The target is calmodulin-like isoform X1 from Argopecten irradians.

Target sequence: MAQKNEDFSKERQDLYEMFQMFDEDNSGEISSDEFLIVMRAMNMNPTKKEIESMMPKGKTVLNFDEFCELVTKRKETVDESENLIQAFKTFDKDGNGYLSRDELYELLGPDTDEAMKVFDQDGDGQIDYKEFVAILNG

Starting binder: SLPEPELRLLFFLGIAYVLLKRRAKRMTKEQAKEAKKLFAEINAAYVAGGVPYDSLEEAAKLFLKFSRALVKNDKKKAKKYKRKIRRIINQ

This is the structural model for those sequences.
């Protein structure tokens, strides 16, 4: 057993869960294609060329530590917040910084209540852009 | 500075991602793998270009229905939504 005796951070534990979901062979490694899947599932949109550039030279697979390092570096060098704020604002027609449950229902239909449970941290029946961005960036 | 159709797409992809993360915990391992691969295919189509943003928005909305159908183990609806998504992203 080569696992370190260190506690994972909450963020690292979330990454491990994502890694395990895509580690099809239970090999402890994911391919560049699986890495692309993980990044897009985390709402990051690298090109195929960017993925190839991110991979260590000559490698076609990543272990968990390598995966974490690359994801962290991408988050530090690419700021998704402004685009997410602007995306939210396209639906905030009143410009008040909130989406109500009824507005969200027009967009998501039956998925609305589940989305509200995730995004409405205060339980006030509305989602503000800060909640939206924080959850998507988390 | 992104065009509005692309911003709309990002909103729905974001929702689909967050709900997939939660829904995957209520799926079998095979269902979760299937869902994650299909979501990656939608995002790959977005990055590659060639599919209009409005069409990809429709695909993202269909993906929400697909992942919900998987959680409910509604194989007939899941297969239907997957087929519709694939028609969009492969056109």
């Amino acid at each position: 057993m080569a696992q370190k005796n260190e506690d994972f951070s909450k963020e690292r534990q979330d990454l491990y869960e994502m890694f395990q979901m895509f580690d099809e062979d239970n090999s402890g490694e994911i391919s560049s294609d699986e890495f692309l899947i993980v990044m897009r599932a985390m709402n990051m949109n690298p090109t195929k060329k960017e993925i190839e550039s991110m991979m260590p030279k000559g490698k076609t697979v990543l272990n968990f530590d390598e995966f974490c390092e690359l994801v962290t570096k991408r988050k530090e060098t690419v700021d998704e917040s402004e685009n997410l704020i602007q995306a939210f604002k396209t639906f905030d027609k009143d410009g008040n910084g909130y989406l109500s449950r009824d507005e969200l229902y027009e967009l998501l239909g039956p998925d609305t209540d589940e989305a509200m449970k995730v995004f409405d941290q205060d339980g006030d029946g509305q989602i503000d852009y800060k909640e939206f961005v924080a959850i998507l960036n988390g | 500075s992104l065009p509005e159709p692309e911003l709309r797409l990002l909103f729905f992809l974001g929702i689909a991602y967050v709900l997939l993360k939660r829904r995957a915990k209520r799926m079998t391992k095979e269902q979760a793998k299937e869902a994650k691969k299909l979501f990656a295919e939608i995002n790959a189509a977005y990055v590659a270009g060639g599919v209009p943003y409005d069409s990809l928005e429709e695909a993202a909305k269909l993906f929400l229905k697909f992942s919900r159908a998987l959680v409910k183990n509604d194989k007939k609806k899941a297969k239907k939504y997957k087929r519709k998504i694939r028609r969009i992203i492969n056109q």

All structures and binding effects described here are computed predictions, not experimental measurements.

## Design 1

Following L2→F + A40→D, the target is predicted to be bound far more weakly than by the starting binder, which remains the working design. Position 2, in a loop, meets target N83 with either side chain. A40, on helix 2, only grazes target I37, and aspartate finds no steady partner. The binder shifts and loses contacts with target M21, R40 and A41, perhaps because a charge sits poorly near this largely hydrophobic surface.

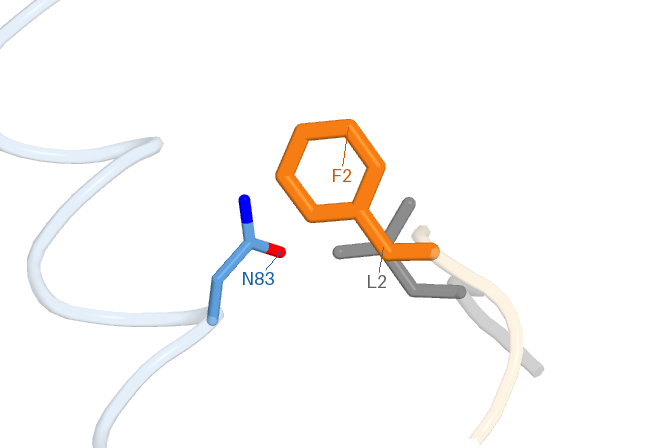
L2→F beside target N83, with the old side chain in gray, the new one in orange and target residues in blue. Dashes in these pictures mark polar contacts in a single prediction; the text goes by what most predictions agree on, which may be fewer bonds.

## Design 2

The L2→Y + G14→I + R26→Y + A44→W variant's predicted engagement with the target fades sharply. On helix 1, I14 gains packing against target N43, L84, F132 and L136, while W44 on helix 2 reaches target D33. However, Y2 hardly meets target N83, and Y26 gives up the salt bridge to target E114. The lost charge pair may matter, or the larger side chains may crowd the interface.

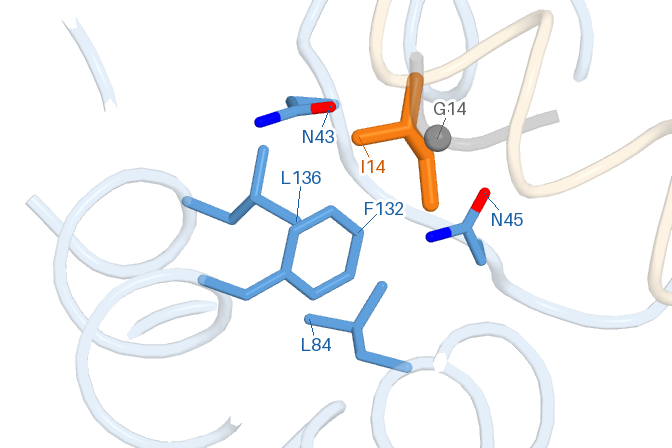
G14→I with target N43, N45, L84, F132 and L136.

## Design 3

The complex with the R22→H + K33→E + N43→Y + R68→P variant is modelled as far less tight than the working design's. H22 still rests on target V118, but the other three positions lose their partners and the binder shifts. Glutamate at 33 would be expected to repel target E24, which lysine touched. Proline at 68 removes the salt bridge to target D111 and may also disturb helix 3.

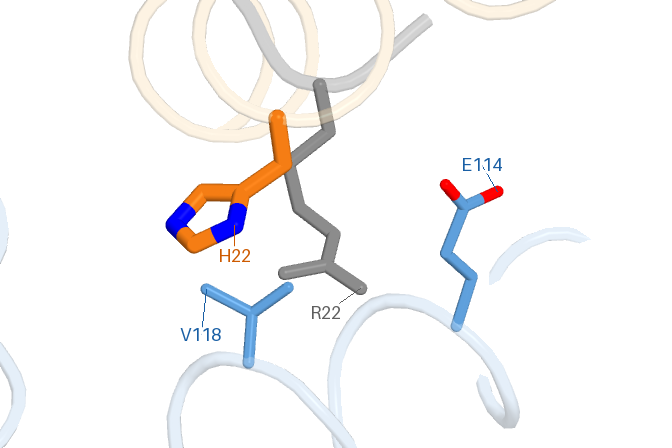
R22→H with target E114 and V118.

## Design 4

With F12→V + K36→N, the predicted association seems to hold, and the working design stays as it is. F12 covers target F91, L107 and L108, whereas valine reaches only L107. Position 36 trades target M21 and F22 for M18. New contacts elsewhere may compensate, including binder F11 against target F88 and a hydrogen bond from binder N43 to target R40.

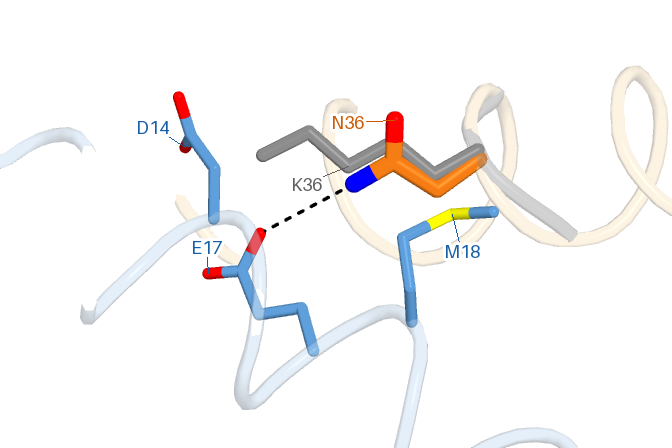
K36→N with target D14, E17 and M18, the old binder laid onto the new pose.

## Design 5

The L7→I + F11→K variant is predicted to be a far worse binder than the working design, and cannot be placed reliably on the target. L7 normally lies against target Q86, A87 and T90, and F11 sits among target F91, L99, L107 and F132. Lysine is the likelier cause, since burying a charge in such a hydrophobic pocket is costly.

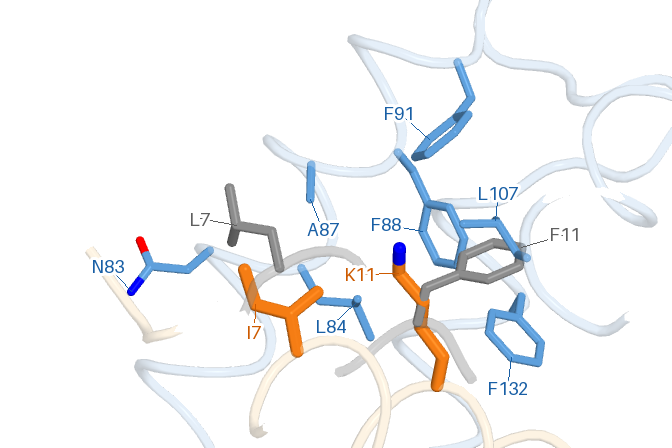
F11→K + L7→I with target N83, A87, F88, F91, L107 and F132.

## Design 6

With the working design as the baseline, L13→M leaves predicted affinity about level, and is not carried forward. Neither side chain at this helix 1 position touches the target steadily, so a conservative swap probably has little to change. A hydrogen bond appears between binder Y46 and target R40, without evident benefit.

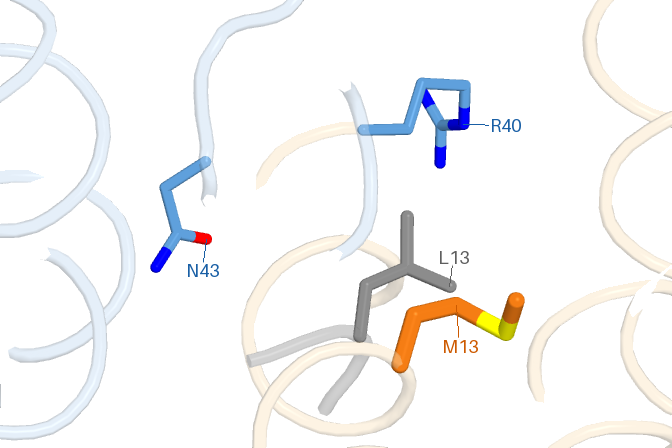
L13→M with target R40 and N43.

## Design 7

Following Y17→L + N43→W, the target is expected to be bound much more weakly. Binder Y17 packs against target A41, M42 and N43, and binder N43 against target R40; neither replacement keeps a steady contact. The binder moves, also losing its hold on target T90 and M21. Leucine may be too short for its site, and tryptophan too bulky for its own.

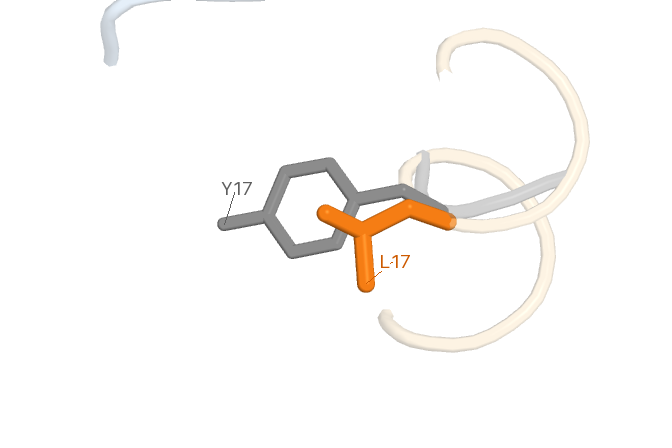
Y17→L, with the old binder laid onto the new pose and no target residue close enough to draw.

## Design 8

The L7→I + R8→M variant's predicted engagement weakens. I7 keeps target Q86 and A87 but loses T90, while M8 lies against target F91 as arginine did. Further along helix 1, F11 loses target L99 and F12 loses target F91, suggesting that small changes here unseat the neighbouring rings. Because this variant still docks with I7, it strengthens the suspicion against lysine in design 5.

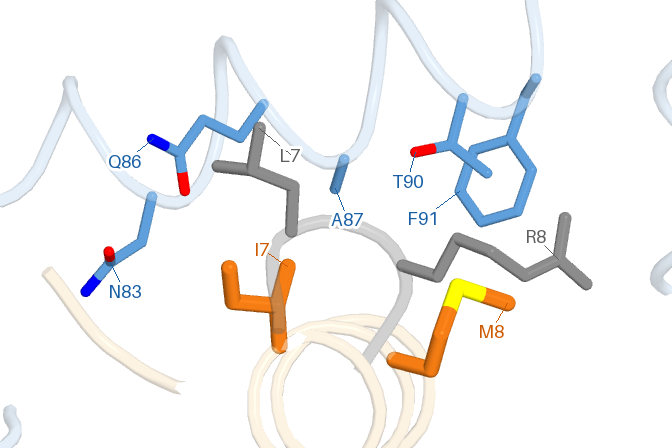
L7→I + R8→M with target N83, Q86, A87, T90 and F91.

## Design 9

The complex with the E4→D + L19→H + K37→R + V47→G variant is computed to be far less tight, with no trustworthy binding arrangement. In the working design, E4, L19 and V47 rest on target T90, E114 and R40, respectively, and K37 brushes target E24. Glycine removes a packing side chain and could loosen helix 2, but there are no reliable new contacts to test that explanation.

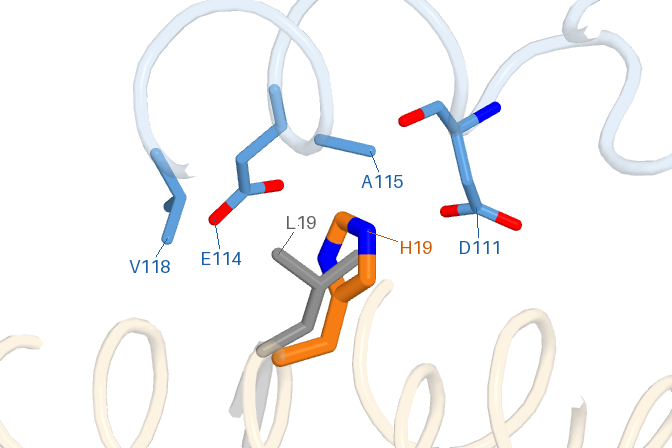
L19→H with target D111, E114, A115 and V118, the variant laid onto the earlier design's pose.

## Design 10

With F11→I + R23→K + F39→I + V47→A, the predicted association deteriorates severely, and the binder's position becomes uncertain. Each replacement looks conservative, but three shrink hydrophobic side chains: F11 in its pocket, F39 against target A41 and V47 against target R40. Lysine also has less reach than R23, which bridges target D111 and E114. These losses may add up.

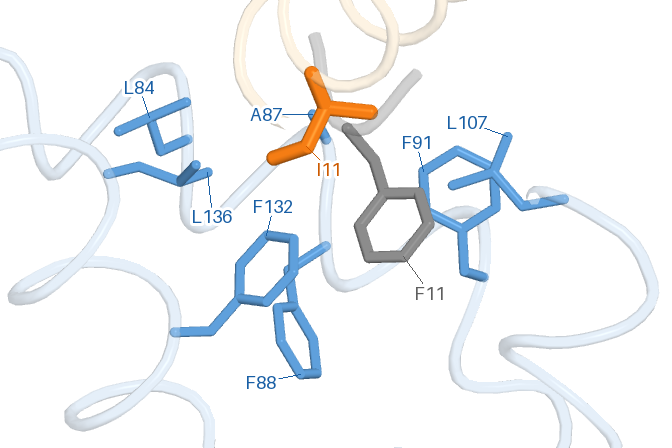
F11→I with target L84, A87, F88, F91, L107, F132 and L136.

## Design 11

The F12→W + V18→M + L19→W + A44→W variant is modelled as a much poorer binder, with no convincing placement. All four side chains grow, three of them on the contact face of helix 1. V18 already fits against target V118, F119, I135 and L136, and F12 against target F91, L107 and L108. Overcrowding is plausible, although no single replacement can be blamed.

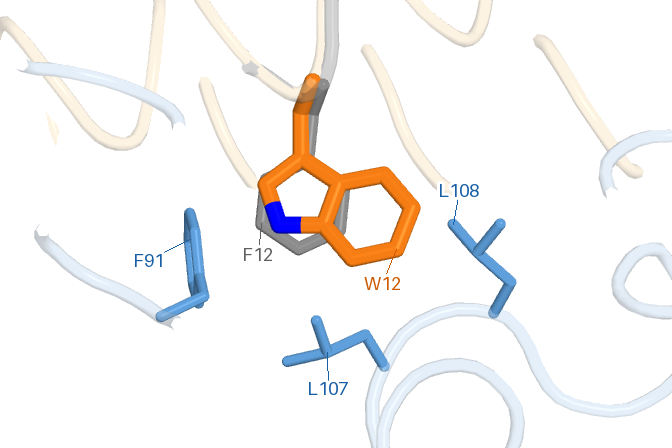
F12→W with target F91, L107 and L108, the variant laid onto the earlier design's pose.

## Design 12

Relative to the working design, F12→Y + I15→V + R22→P + Q31→K greatly lowers predicted affinity and leaves the docking unresolved. Tyrosine brings a hydroxyl to a hydrophobic patch, and valine shortens the side chain that meets target L108 and F119. Proline replaces an arginine resting on target V118 and may kink helix 1. Q31 has no steady target contact to lose.

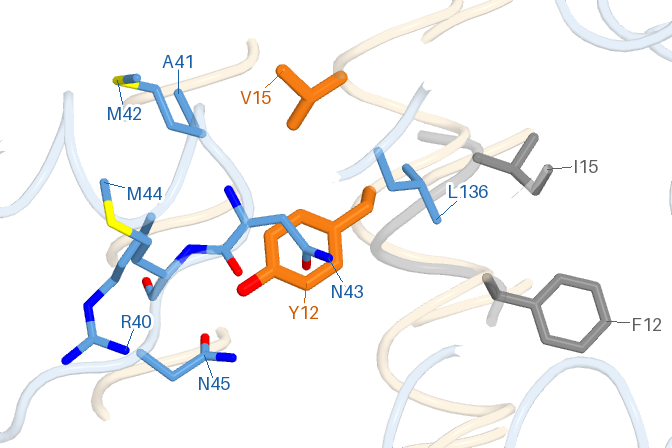
F12→Y + I15→V with target residues including R40, M42, N43 and L136, the variant laid onto the earlier design's pose.

## Design 13

Following L10→K + V18→T + F39→N + N43→D, the target is predicted to be held far more loosely. K10 gains a salt bridge to target E80, but T18 keeps only target F119 of valine's four partners. Binder N39 and D43 lose target A41 and R40, and the whole binder shifts. Threonine is about the size of valine, so its polarity may be what this site dislikes.

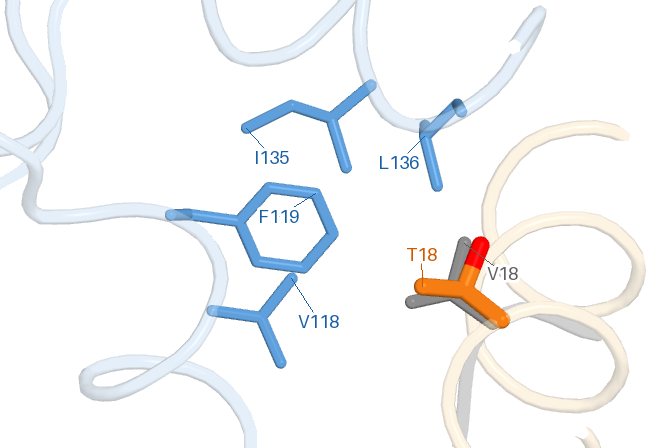
V18→T with target V118, F119, I135 and L136.

## Design 14

The R8→P + F11→Y + Y17→W + Y46→L variant's modelled engagement falls steeply. P8 only skims target F91 and may distort helix 1. Y11 stays in the pocket but exchanges target L99 for A87, and W17 abandons target A41, M42 and N43 for M18. Position 46 remains peripheral. Despite some gains elsewhere, binder L7 and F12 lose target T90 and F91, suggesting a poorly seated helix.

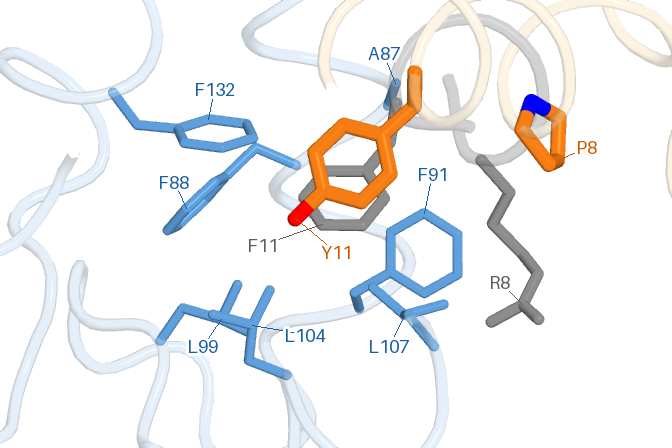
F11→Y + R8→P with target A87, F88, F91, L99, L104, L107 and F132.

## Design 15

The complex with the K33→R variant is predicted to be tighter, and this becomes the working design. Lysine on helix 2 lay against target E24, whereas arginine merely brushes target M21, so the local contacts do not explain the gain. Binder N43 acquires a hydrogen bond to target R40, but that bond also appeared in design 4 without an overall improvement.

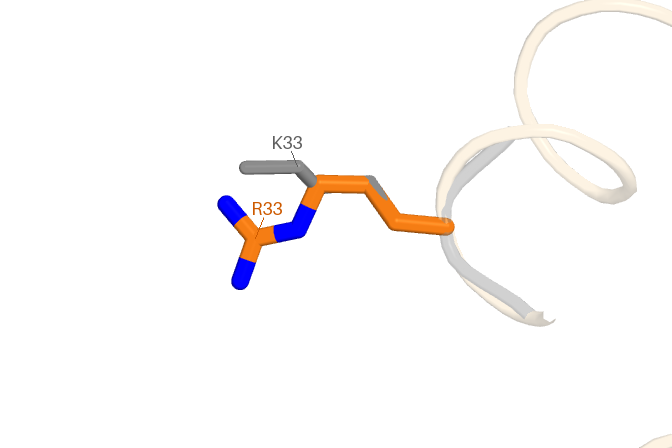
K33→R, with the old binder laid onto the new pose and no target residue close enough to draw.

## Design 16

With I15→T + Y17→L + N43→V + L64→K, the predicted association deteriorates greatly from the new working design, and no dependable complex emerges. Threonine puts a polar group where I15 meets target L108 and F119. Y17→L again removes the ring lying on target M42 and N43, while valine cannot make binder N43's side-chain hydrogen bonds. L64, on helix 3, only grazes target L108 and D111. Several of these changes could contribute.

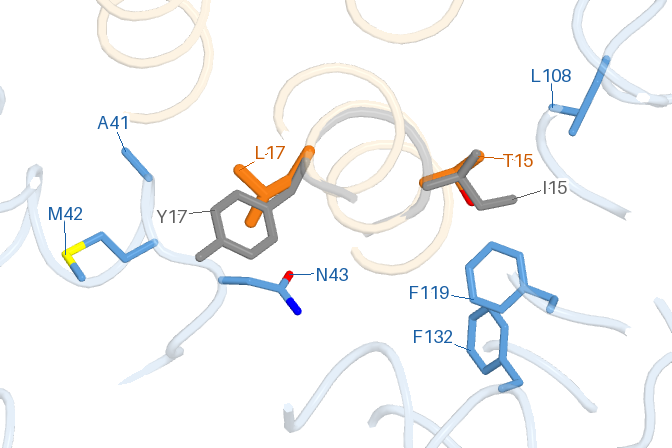
Y17→L + I15→T with target A41, M42, N43, L108, F119 and F132, the variant laid onto the earlier design's pose.

## Design 17

The R8→K + E30→K + R33→K + A44→N variant is predicted to be a better binder and becomes the working design. K8 preserves the packing on target F91, K30 has no steady partner, and N44 exchanges packing on target I37 for a glancing contact with R40. The restored K33 now packs against target M21, hydrogen-bonds to its backbone and forms a salt bridge with target E24. Elsewhere, helix 2 both gains and loses contacts.

Since arginine outperformed lysine at 33 in design 15, the reversal alone is an unlikely explanation. The accompanying replacements may reseat the helix, and the added positive charge may suit this acidic target.

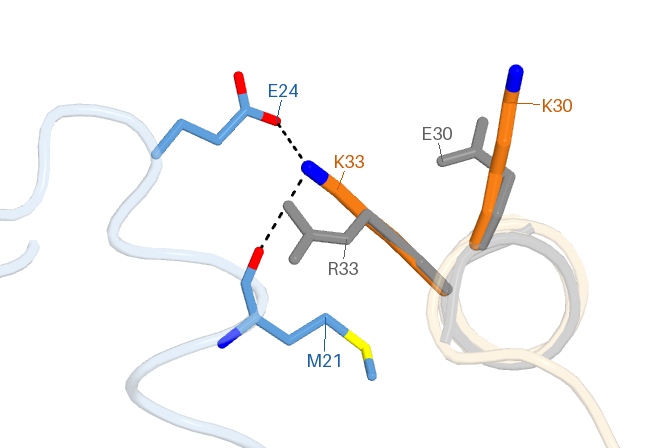
R33→K + E30→K with target M21 and E24, the old binder laid onto the new pose.

## Design 18

Against the working design, A32→K + K36→F raises predicted affinity, and both replacements are kept. Alanine scarcely touched target M21, whereas K32 reaches target E17 and forms a salt bridge. F36 retains lysine's contacts with target M18 and M21 and adds A41, while K33 loses its backbone hydrogen bond. Flexible methionines accommodate aromatic rings well, so helix 2 may now match both the hydrophobic patch and its acidic edge. The two contributions cannot be separated.

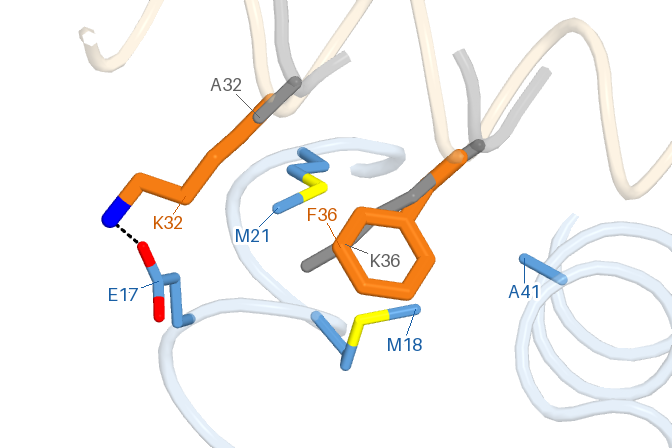
K36→F + A32→K with target E17, M18, M21 and A41.

## What this target wants

Design 18 is the best overall, with a confidently modelled interface and far stronger predicted binding than the start. It carries R8→K + E30→K + A32→K + K36→F + A44→N, with position 33 back at lysine.

Final binder: SLPEPELKLLFFLGIAYVLLKRRAKRMTKKQKKEAFKLFAEINNAYVAGGVPYDSLEEAAKLFLKFSRALVKNDKKKAKKYKRKIRRIINQ

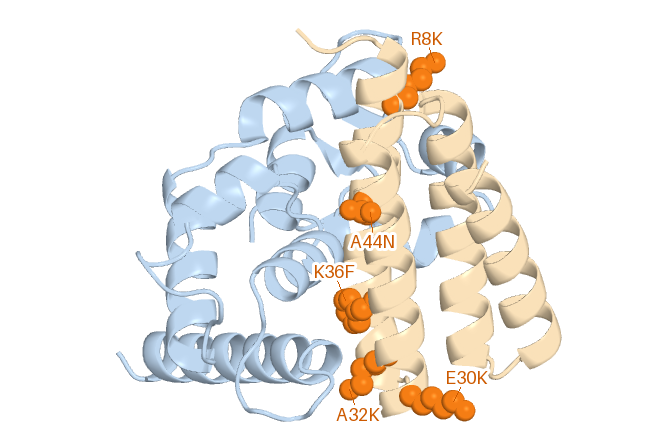
The whole final complex, with the target in pale blue, the binder in pale orange and side chains that differ from the start as orange spheres.

The predictions favor a hydrophobic face on binder helix 1: leucine at 7, phenylalanine at 11 in the pocket around target F91 and F132, and aliphatic I15 and V18 against target F119. Position 12 appears more forgiving, accepting valine in one combination. Y17 is best kept against target M42 and N43.

On binder helix 2, they favor F36 against the target's methionines, F39 against target A41, and N43 and V47 around target R40. Positive side chains suit the acidic borders: binder K32 and K33 pair with target E17 and E24, R22, R23 and R26 with target E114, and R23 and R68 with target D111.

The predictions argue against polar or charged groups at binder positions 11, 15 and 18, prolines within helices, several bulky additions at once, and acidic side chains at 33, 40 or 43. Most of these were tested only in combination, so the overall pattern is firmer than the verdict on any one replacement.